How does an antibody grip a surface crowded with charge? On this bacterial DUF2188 domain-containing protein, the site is built mostly of strands and loops, where lysine and arginine lie close to acidic side chains. Covering such groups strips away their water, so a binder must offer polar partners in return while finding places to pack.

The target sequence is: MSKNIHITPREKGWAVKIEGNQKASKVLPTQQEAIEAGRQKAKDNHSELLIHSKDGKINRRDSFGNDNFPPRG

The starting antibody Fv is: VH: QVQLVQSGAEVKKPGASVKVSCKASGYTSTSRRIHWVRQAPGQGLEWMGYINLDDGKTKYNEKFRGKATMTSDTSASTAYMELSSLRSDDTAVYYCARSDDDSDAYAYWGQGTTVTVSS VL: DIVMTQSPSTLSASVGDRVTITCKASQDIITDLAWYQQKPGKAPKLLISDASNLQSGVPSRFSGSGSGTEFTLTISSLQPDDFATYFCQQTLGLPSTFGQGTKLEIK

Predicted structure:
Amino acid sequence: MSKNIHITPREKGWAVKIEGNQKASKVLPTQQEAIEAGRQKAKDNHSELLIHSKDGKINRRDSFGNDNFPPRG
Amino acid sequence: QVQLVQSGAEVKKPGASVKVSCKASGYTSTSRRIHWVRQAPGQGLEWMGYINLDDGKTKYNEKFRGKATMTSDTSASTAYMELSSLRSDDTAVYYCARSDDDSDAYAYWGQGTTVTVSS
Amino acid sequence: DIVMTQSPSTLSASVGDRVTITCKASQDIITDLAWYQQKPGKAPKLLISDASNLQSGVPSRFSGSGSGTEFTLTISSLQPDDFATYFCQQTLGLPSTFGQGTKLEIK
Repeated sequence: MSKNIHITPREKGWAVKIEGNQKASKVLPTQQEAIEAGRQKAKDNHSELLIHSKDGKINRRDSFGNDNFPPRG
Repeated sequence: QVQLVQSGAEVKKPGASVKVSCKASGYTSTSRRIHWVRQAPGQGLEWMGYINLDDGKTKYNEKFRGKATMTSDTSASTAYMELSSLRSDDTAVYYCARSDDDSDAYAYWGQGTTVTVSS
Repeated sequence: DIVMTQSPSTLSASVGDRVTITCKASQDIITDLAWYQQKPGKAPKLLISDASNLQSGVPSRFSGSGSGTEFTLTISSLQPDDFATYFCQQTLGLPSTFGQGTKLEIK
């Protein structure tokens, strides 16, 4: 099963979290930096990037699943 | 070592106001937010909001908007919370709390300030 | 708001017992869950952050697990010092919210 990537708010920035992992992969100063790091992980996993707002709700979902053109490495 | 020291217990009549202080010391880095958490007698914990000690910016739980006013004195590293128009159901212990660098969980708590509102 | 529901509300146990407290979230909070211990007249004490991350100075008999919407706190062998009230907290979104608490009493 492909593991989705979450971008979640923290007091000190933004966490990049892989579903199923106990700890964040990274915590980065800005949402944009966290999104960029998470996007690559979601592409590698052929999964979704789920971006949360400060209230914890998902407010953006970018899908990288089912994209076989071009083939993924 | 991070410490949060709160002002002492208060006994107030309905309709009065009270201002609780929370002095932060031992600051070495990190989150500047002081969170306020309420606990009514025999009850659970309720998040009331936070104030950022550096810039005075606040976020309120909507349940307490209009009841609580959070301010700060950055030079004294002190947060304040004023409760207005006190009612008997405002009787509670009021805590200040702060996260550490590793998570948003509250690693540091003040000792609590008991506010008793009675006629 | 994210609602946190603890069970049981009260738990009676003996020294040496293995006890488990459950916390359920009304939405996926990933692993953004903390556990606190509170004794009468005292502030809460952080035991576990990020669902499973044991805080420095907390005895290893305490452990946490779970992700998504269901989380557990386990005390593997209950000691006299462990009789207290326990709270979970979601740390994902604002307003931050706590479970209603589990009072752990001596049997």

Binder residues are labelled heavy or light and numbered sequentially along each chain. All structures here are computed, as is every verdict on binding; nothing is measured. Each mutant is built on and compared with the running best, initially the starting design.

Light Ile30, in CDR-L1, packs against target His6. If light I30Y is made, does predicted binding suffer?

Result: Yes, severely. The mutant cannot be placed reliably on the target. One plausible reading is that the tyrosine ring is too bulky for this spot.

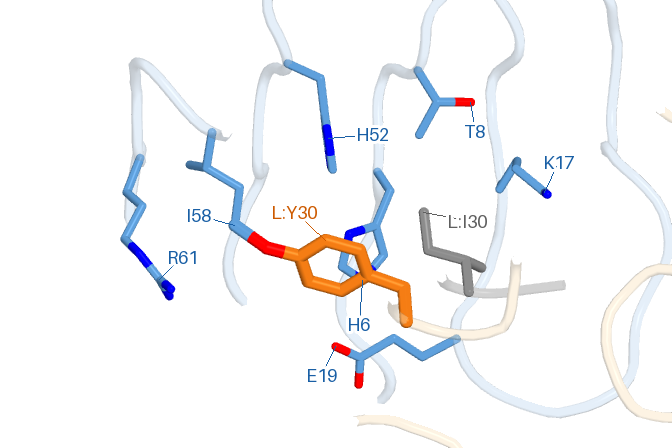
Light I30Y near target His6, Lys17 and His52, with the old side chain gray, the new one orange and target residues blue. Dashes in these pictures mark polar contacts in a single prediction; the discussion ignores those that don't recur across predictions.

Heavy Ser31, in CDR-H1, rests against target Glu11 and hydrogen-bonds to it. Is heavy S31E expected to enhance or reduce affinity?

Result: It is expected to reduce it sharply. No dependable complex emerges, perhaps because a hydrogen-bond donor gives way to a carboxylate that repels target Glu11.

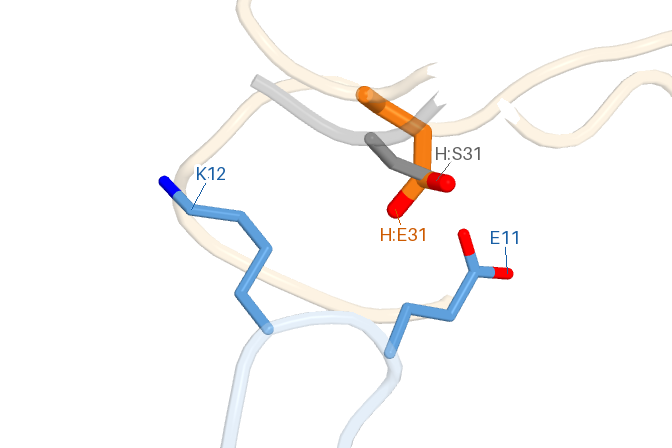
Heavy S31E, laid onto the earlier pose, beside target Glu11 and Lys12.

Heavy Asp101, in CDR-H3, forms a salt bridge with target Lys12. In CDR-L1, light Asp28 lies near the like-charged target Glu19, and light Ile30 touches target His6. Are heavy D101Y, light D28Y and light I30N together predicted to help, hurt or be neutral?

Result: They hurt badly, leaving the modelled binding mode uncertain. Losing a salt bridge and a nonpolar contact may outweigh any relief of repulsion, though no single substitution can be blamed.

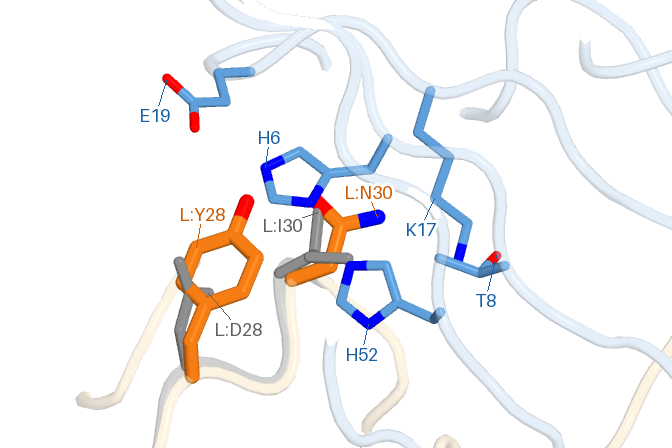
Light I30N and D28Y, overlaid on the earlier pose, near target His6, Lys17 and Glu19.

In CDR-L1, light Thr31 grazes target Asn21 and Gln22, while light Asp32 makes salt bridges to target Arg10 and Lys17. Light Leu94, in CDR-L3, shares a backbone hydrogen bond with target Lys54. With light T31Q, D32N and L94I, does modelled binding suffer?

Result: Yes, greatly, and no trustworthy arrangement is found. Removing the charge that faces two basic residues is a reasonable suspect, but it is not tested alone here.

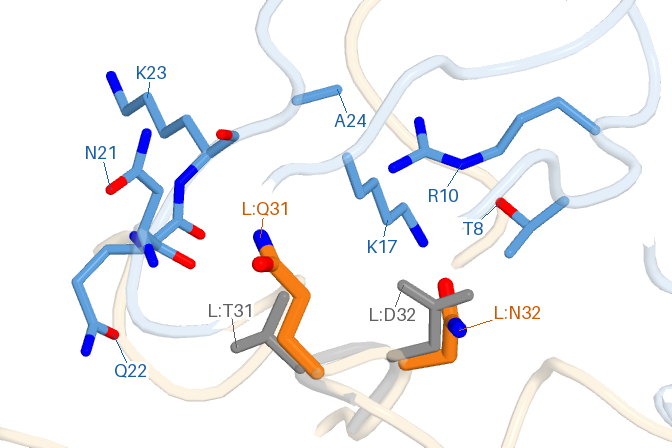
Light T31Q and D32N, superimposed on the earlier pose, with target Arg10, Lys17, Asn21 and Gln22.

Heavy Asp102, in CDR-H3, only brushes target Arg10. Is heavy D102I expected to be affinity-enhancing or affinity-reducing?

Result: It is expected to be reducing. The isoleucine makes a backbone hydrogen bond to target Arg10, and light Ser52 gains packing against target Gln22. These gains do not explain the decline; possibly this peripheral position prefers a polar side chain.

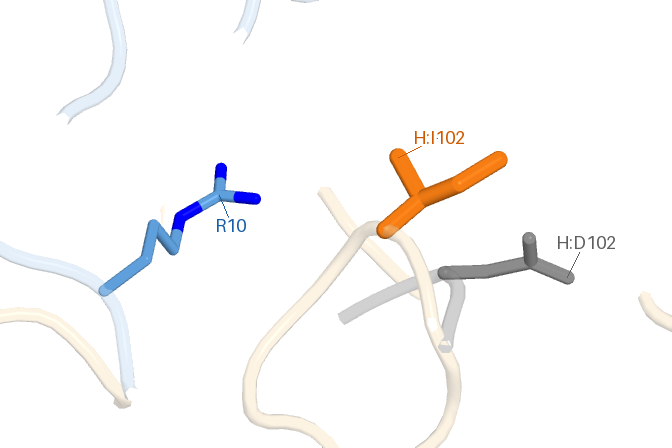
Heavy D102I beside target Arg10.

Heavy Ser31 and Arg33, both in CDR-H1, contact target Glu11, and light Leu94 bonds to the backbone of target Lys54. How do heavy S31F, heavy R33I and light L94K rate in the prediction: helpful, harmful or neutral?

Result: Harmful. Heavy Phe31 has no lasting target contact, while heavy Ile33 still packs against target Glu11. Light Lys94 shifts the backbone bond to target Asp55, and heavy Asp100 gains one to target Lys12. The lost serine contacts may contribute, but the three effects cannot be separated.

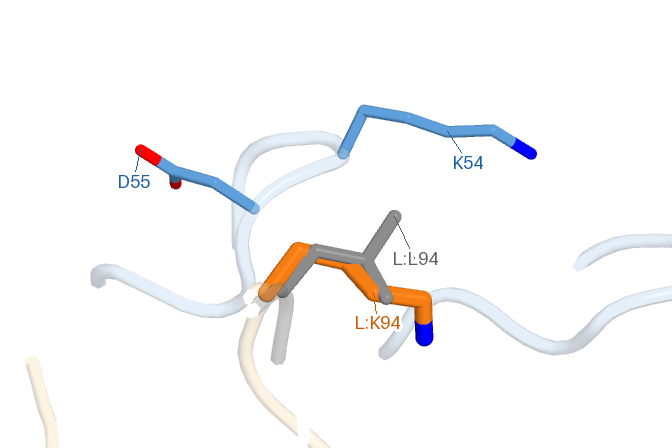
Light L94K with target Lys54 and Asp55.

Heavy Ser31 and His35, in CDR-H1, hydrogen-bond to target Glu11. Heavy Asp104, in CDR-H3, lies against target Arg10 and Glu11, bonding to the glutamate's backbone despite their like charges. Should heavy S31D, H35F and D104M be expected to raise or lower affinity?

Result: They are expected to lower it steeply. The model offers no convincing complex, probably because the polar network around target Glu11 is dismantled from several sides.

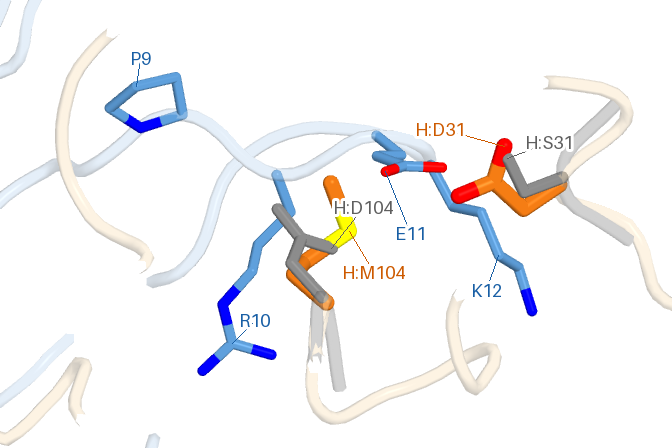
Heavy D104M and S31D, laid onto the earlier pose, around target Arg10, Glu11 and Lys12.

Heavy Ser31 bonds to target Glu11, light Asp50 in CDR-L2 pairs with target Arg10, and light Leu92 in CDR-L3 packs against target Thr8 and Gly56. Do heavy S31N, light D50N and light L92F help predicted binding, hurt it or leave it alone?

Result: They hurt it heavily, and the antibody's placement becomes unreliable. An altered hydrogen bond, a lost charge or a crowding ring could each be responsible.

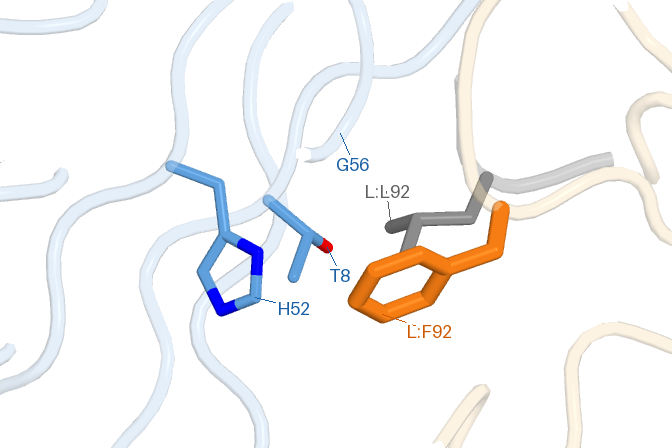
Light L92F near target Thr8, His52 and Gly56.

Heavy Asp104 touches target Arg10 and bonds to the backbone of target Glu11, bringing two acids close together. If heavy D104I is made alone, does predicted binding suffer?

Result: Yes, by a wide margin, with no well-defined complex. Isoleucine removes the charge conflict, but its side chain cannot accept a hydrogen bond. The aspartate's polar interactions seem to be worth more than the repulsion costs.

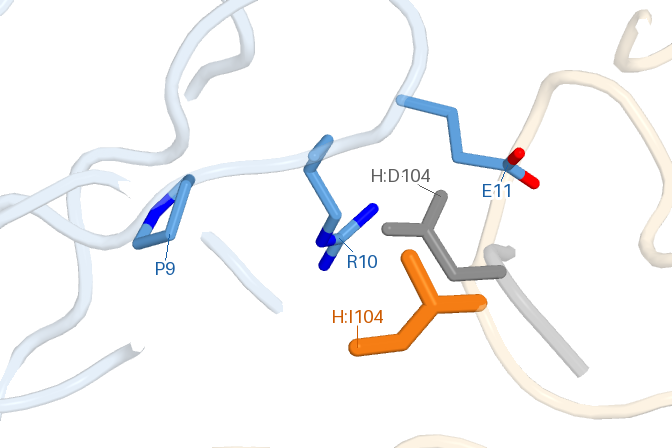
Heavy D104I beside target Pro9, Arg10 and Glu11.

Heavy Ser99, in CDR-H3, hydrogen-bonds to target Glu11. Light Asn53, in CDR-L2, skims target Lys23, and light Leu92 sits against target Thr8 and Gly56. Are heavy S99T, light N53K and light L92Y expected to enhance or reduce affinity?

Result: A large reduction is expected. Heavy Thr99 keeps the bond and adds packing, light Lys53 finds no steady partner, and light Tyr92 moves onto target His52. Hydrogen bonds from light Ser52 to target Gln22 and from light Leu94 to target Lys54 disappear. A ring at light position 92 may displace the chain, although neither aromatic residue is tried alone.

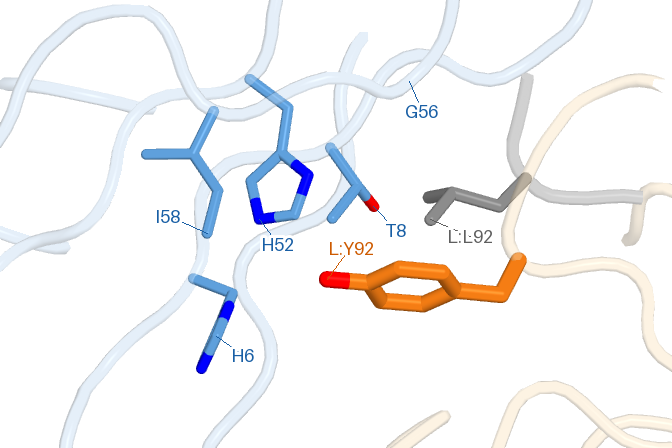
Light L92Y with target Thr8, His52 and Gly56.

Light Asp32 pairs with target Arg10 and Lys17. Is light D32T predicted to help, hurt or be neutral?

Result: It is predicted to hurt. Threonine makes only glancing contact with target Lys17. Light Thr31 gains a hydrogen bond to that lysine, and the backbone bond of light Leu94 moves from target Lys54 to Asp55. These adjustments apparently cannot replace the salt bridges.

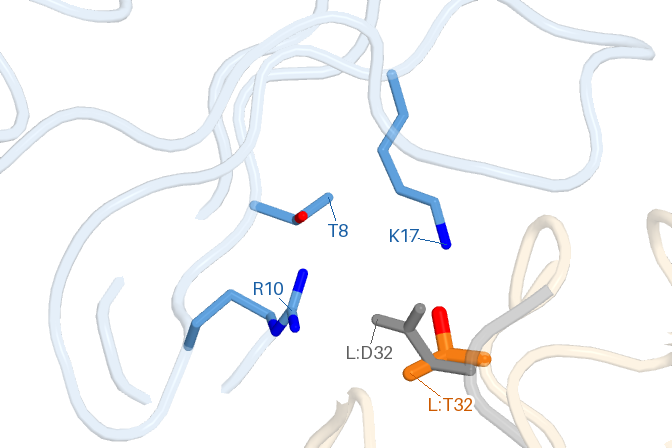
Light D32T facing target Thr8, Arg10 and Lys17.

Heavy Lys57, in CDR-H2, has no consistent target contact. Heavy Asp102 just reaches target Arg10, and light Thr31 grazes target Asn21 and Gln22. How do heavy K57E, heavy D102N and light T31W rate for computed binding: helpful, harmful or neutral?

Result: Helpful, and all three enter the running best. Light Trp31 spreads across target Lys17, Asn21, Gln22 and Lys23, while both heavy positions stay as detached as before. Light Leu94 trades its backbone bond with target Lys54 for bonding and packing with target Asp55, and light Leu92 leaves target Gly56. The broad indole ring is the likeliest contributor, though the heavy substitutions could act through longer-range electrostatics.

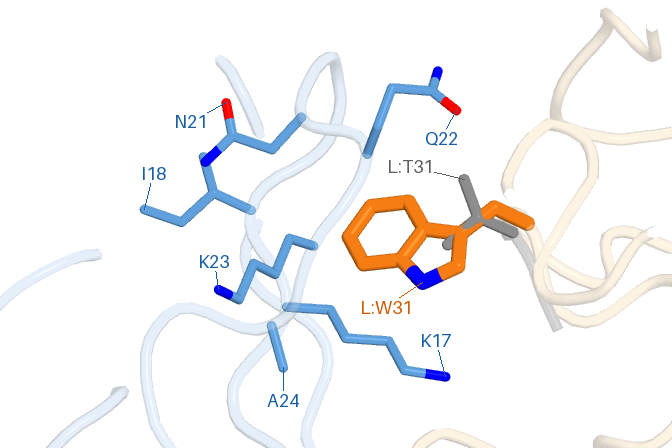
Light T31W beside target Lys17, Asn21, Gln22 and Lys23.

Heavy Arg33 packs against target Glu11. If heavy R33E is made, does modelled binding suffer?

Result: Yes, drastically. No credible docking remains, most likely because the charge reversal sets one glutamate against another.

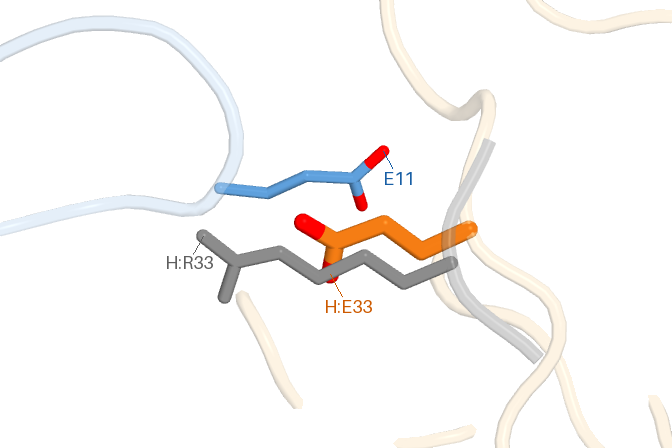
Heavy R33E next to target Glu11.

Light Trp31 covers target Lys17 and Asn21 through Lys23. In CDR-L3, light Gly93 brushes target Asp55 and Gly56, while light Leu94 packs against target Asp55 and bonds to its backbone. Are light W31E, G93M and L94G expected to strengthen or weaken binding?

Result: They are expected to weaken it greatly. Light Glu31 and Gly94 keep only faint contacts, although light Met93 and Leu92 now pack against target Gly56. Light Ile30 loses target Lys17, light Ser52 loses its bond to target Gln22, and light Asp28 moves away from target Glu19. Reduced packing is a plausible cause, without proving the tryptophan's role.

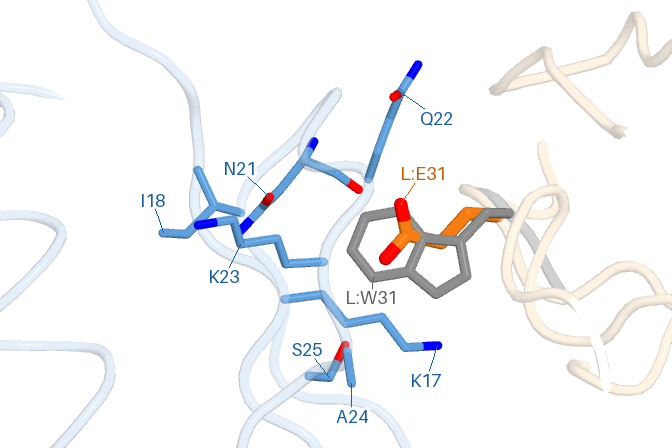
Light W31E with target Lys17, Asn21, Gln22 and Lys23.

In the running best, light Ile30 touches target His6 and Lys17. Does light I30V help predicted binding, hurt it or make no difference?

Result: It helps, and is carried forward. Valine keeps both contacts. Light Gln27 gains a hydrogen bond to the backbone of target Gly56, light Leu92 returns to that glycine, and light Trp31 reaches target Ile18. Heavy Ser31 loses its bond to target Glu11, and light Leu94 releases target Asp55. A slightly smaller nonpolar side chain may let the loop settle more snugly, consistent with tyrosine's poor showing.

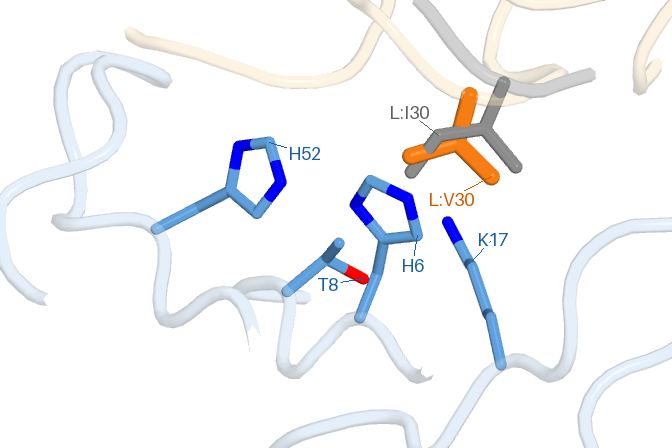
Light I30V near target His6 and Lys17.

In CDR-H1, heavy Ser29 makes a backbone hydrogen bond to target Lys12, and heavy Arg33 lies against target Glu11. Light Asp50 now only skims target Gln22. With heavy S29T, heavy R33L and light D50H, does predicted binding suffer?

Result: No, it is predicted to improve, and this mutant becomes the running best. Heavy Thr29 has no stable contact, heavy Leu33 keeps the packing against target Glu11, and light His50 makes a backbone hydrogen bond to target Gln22. Heavy Ser31 regains its bond to target Glu11, while light Trp31 loses target Lys23. Credit cannot be divided, but a positive charge at heavy position 33 appears dispensable.

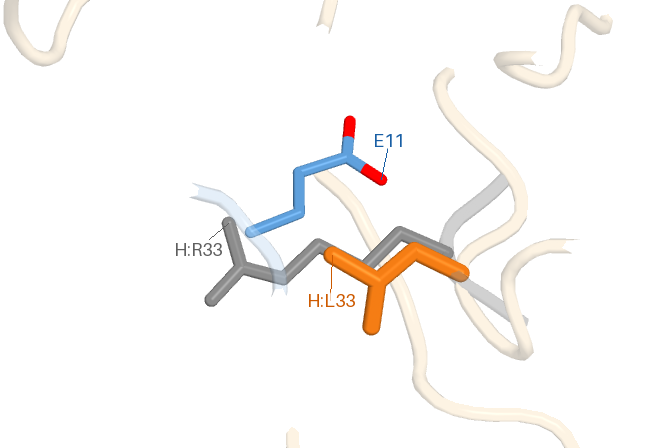
Heavy R33L beside target Glu11.

The overall best design carries heavy S29T, R33L, K57E and D102N with light I30V, T31W and D50H. Its interface is modelled with confidence, and it is predicted to bind far better than the start.

Its sequence is: VH: QVQLVQSGAEVKKPGASVKVSCKASGYTTTSRLIHWVRQAPGQGLEWMGYINLDDGETKYNEKFRGKATMTSDTSASTAYMELSSLRSDDTAVYYCARSDDNSDAYAYWGQGTTVTVSS VL: DIVMTQSPSTLSASVGDRVTITCKASQDIVWDLAWYQQKPGKAPKLLISHASNLQSGVPSRFSGSGSGTEFTLTISSLQPDDFATYFCQQTLGLPSTFGQGTKLEIK

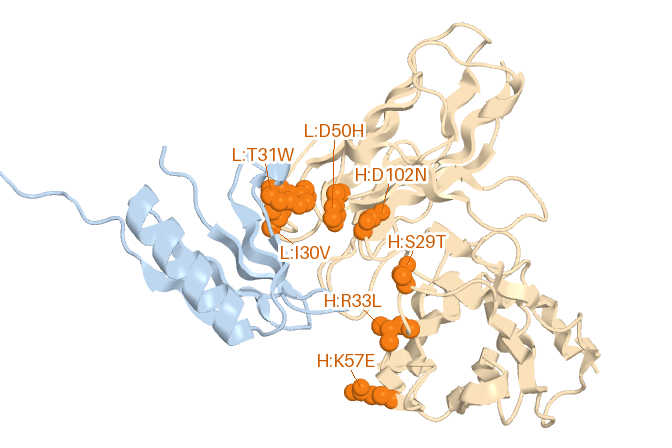
The whole final complex, with the target pale blue, the binder pale orange and side chains that differ from the start as orange spheres.

What, then, does this target want from a binder? Around target Glu11, the predictions favor hydrogen-bonding side chains at heavy Ser31, His35 and Ser99, with packing from heavy position 33, where leucine serves. They also favor keeping heavy Asp104, which bonds to that glutamate's backbone and, in the final design, pairs with target Arg10.

Around target Lys17, they favor a compact nonpolar residue at light position 30, an acid at light position 32 and probably a broad aromatic between them. Light His50 and Asn53 hydrogen-bond to target Gln22, while light Gln27, Leu92 and Leu94 hold the target loop from Lys54 to Gly56.

The predictions argue against glutamate at heavy positions 31 and 33, isoleucine at heavy positions 102 and 104, a bulky ring at light position 30, and loss of the charge at light position 32. Rings at light position 92 also look unfavorable, though that evidence comes only from combined substitutions.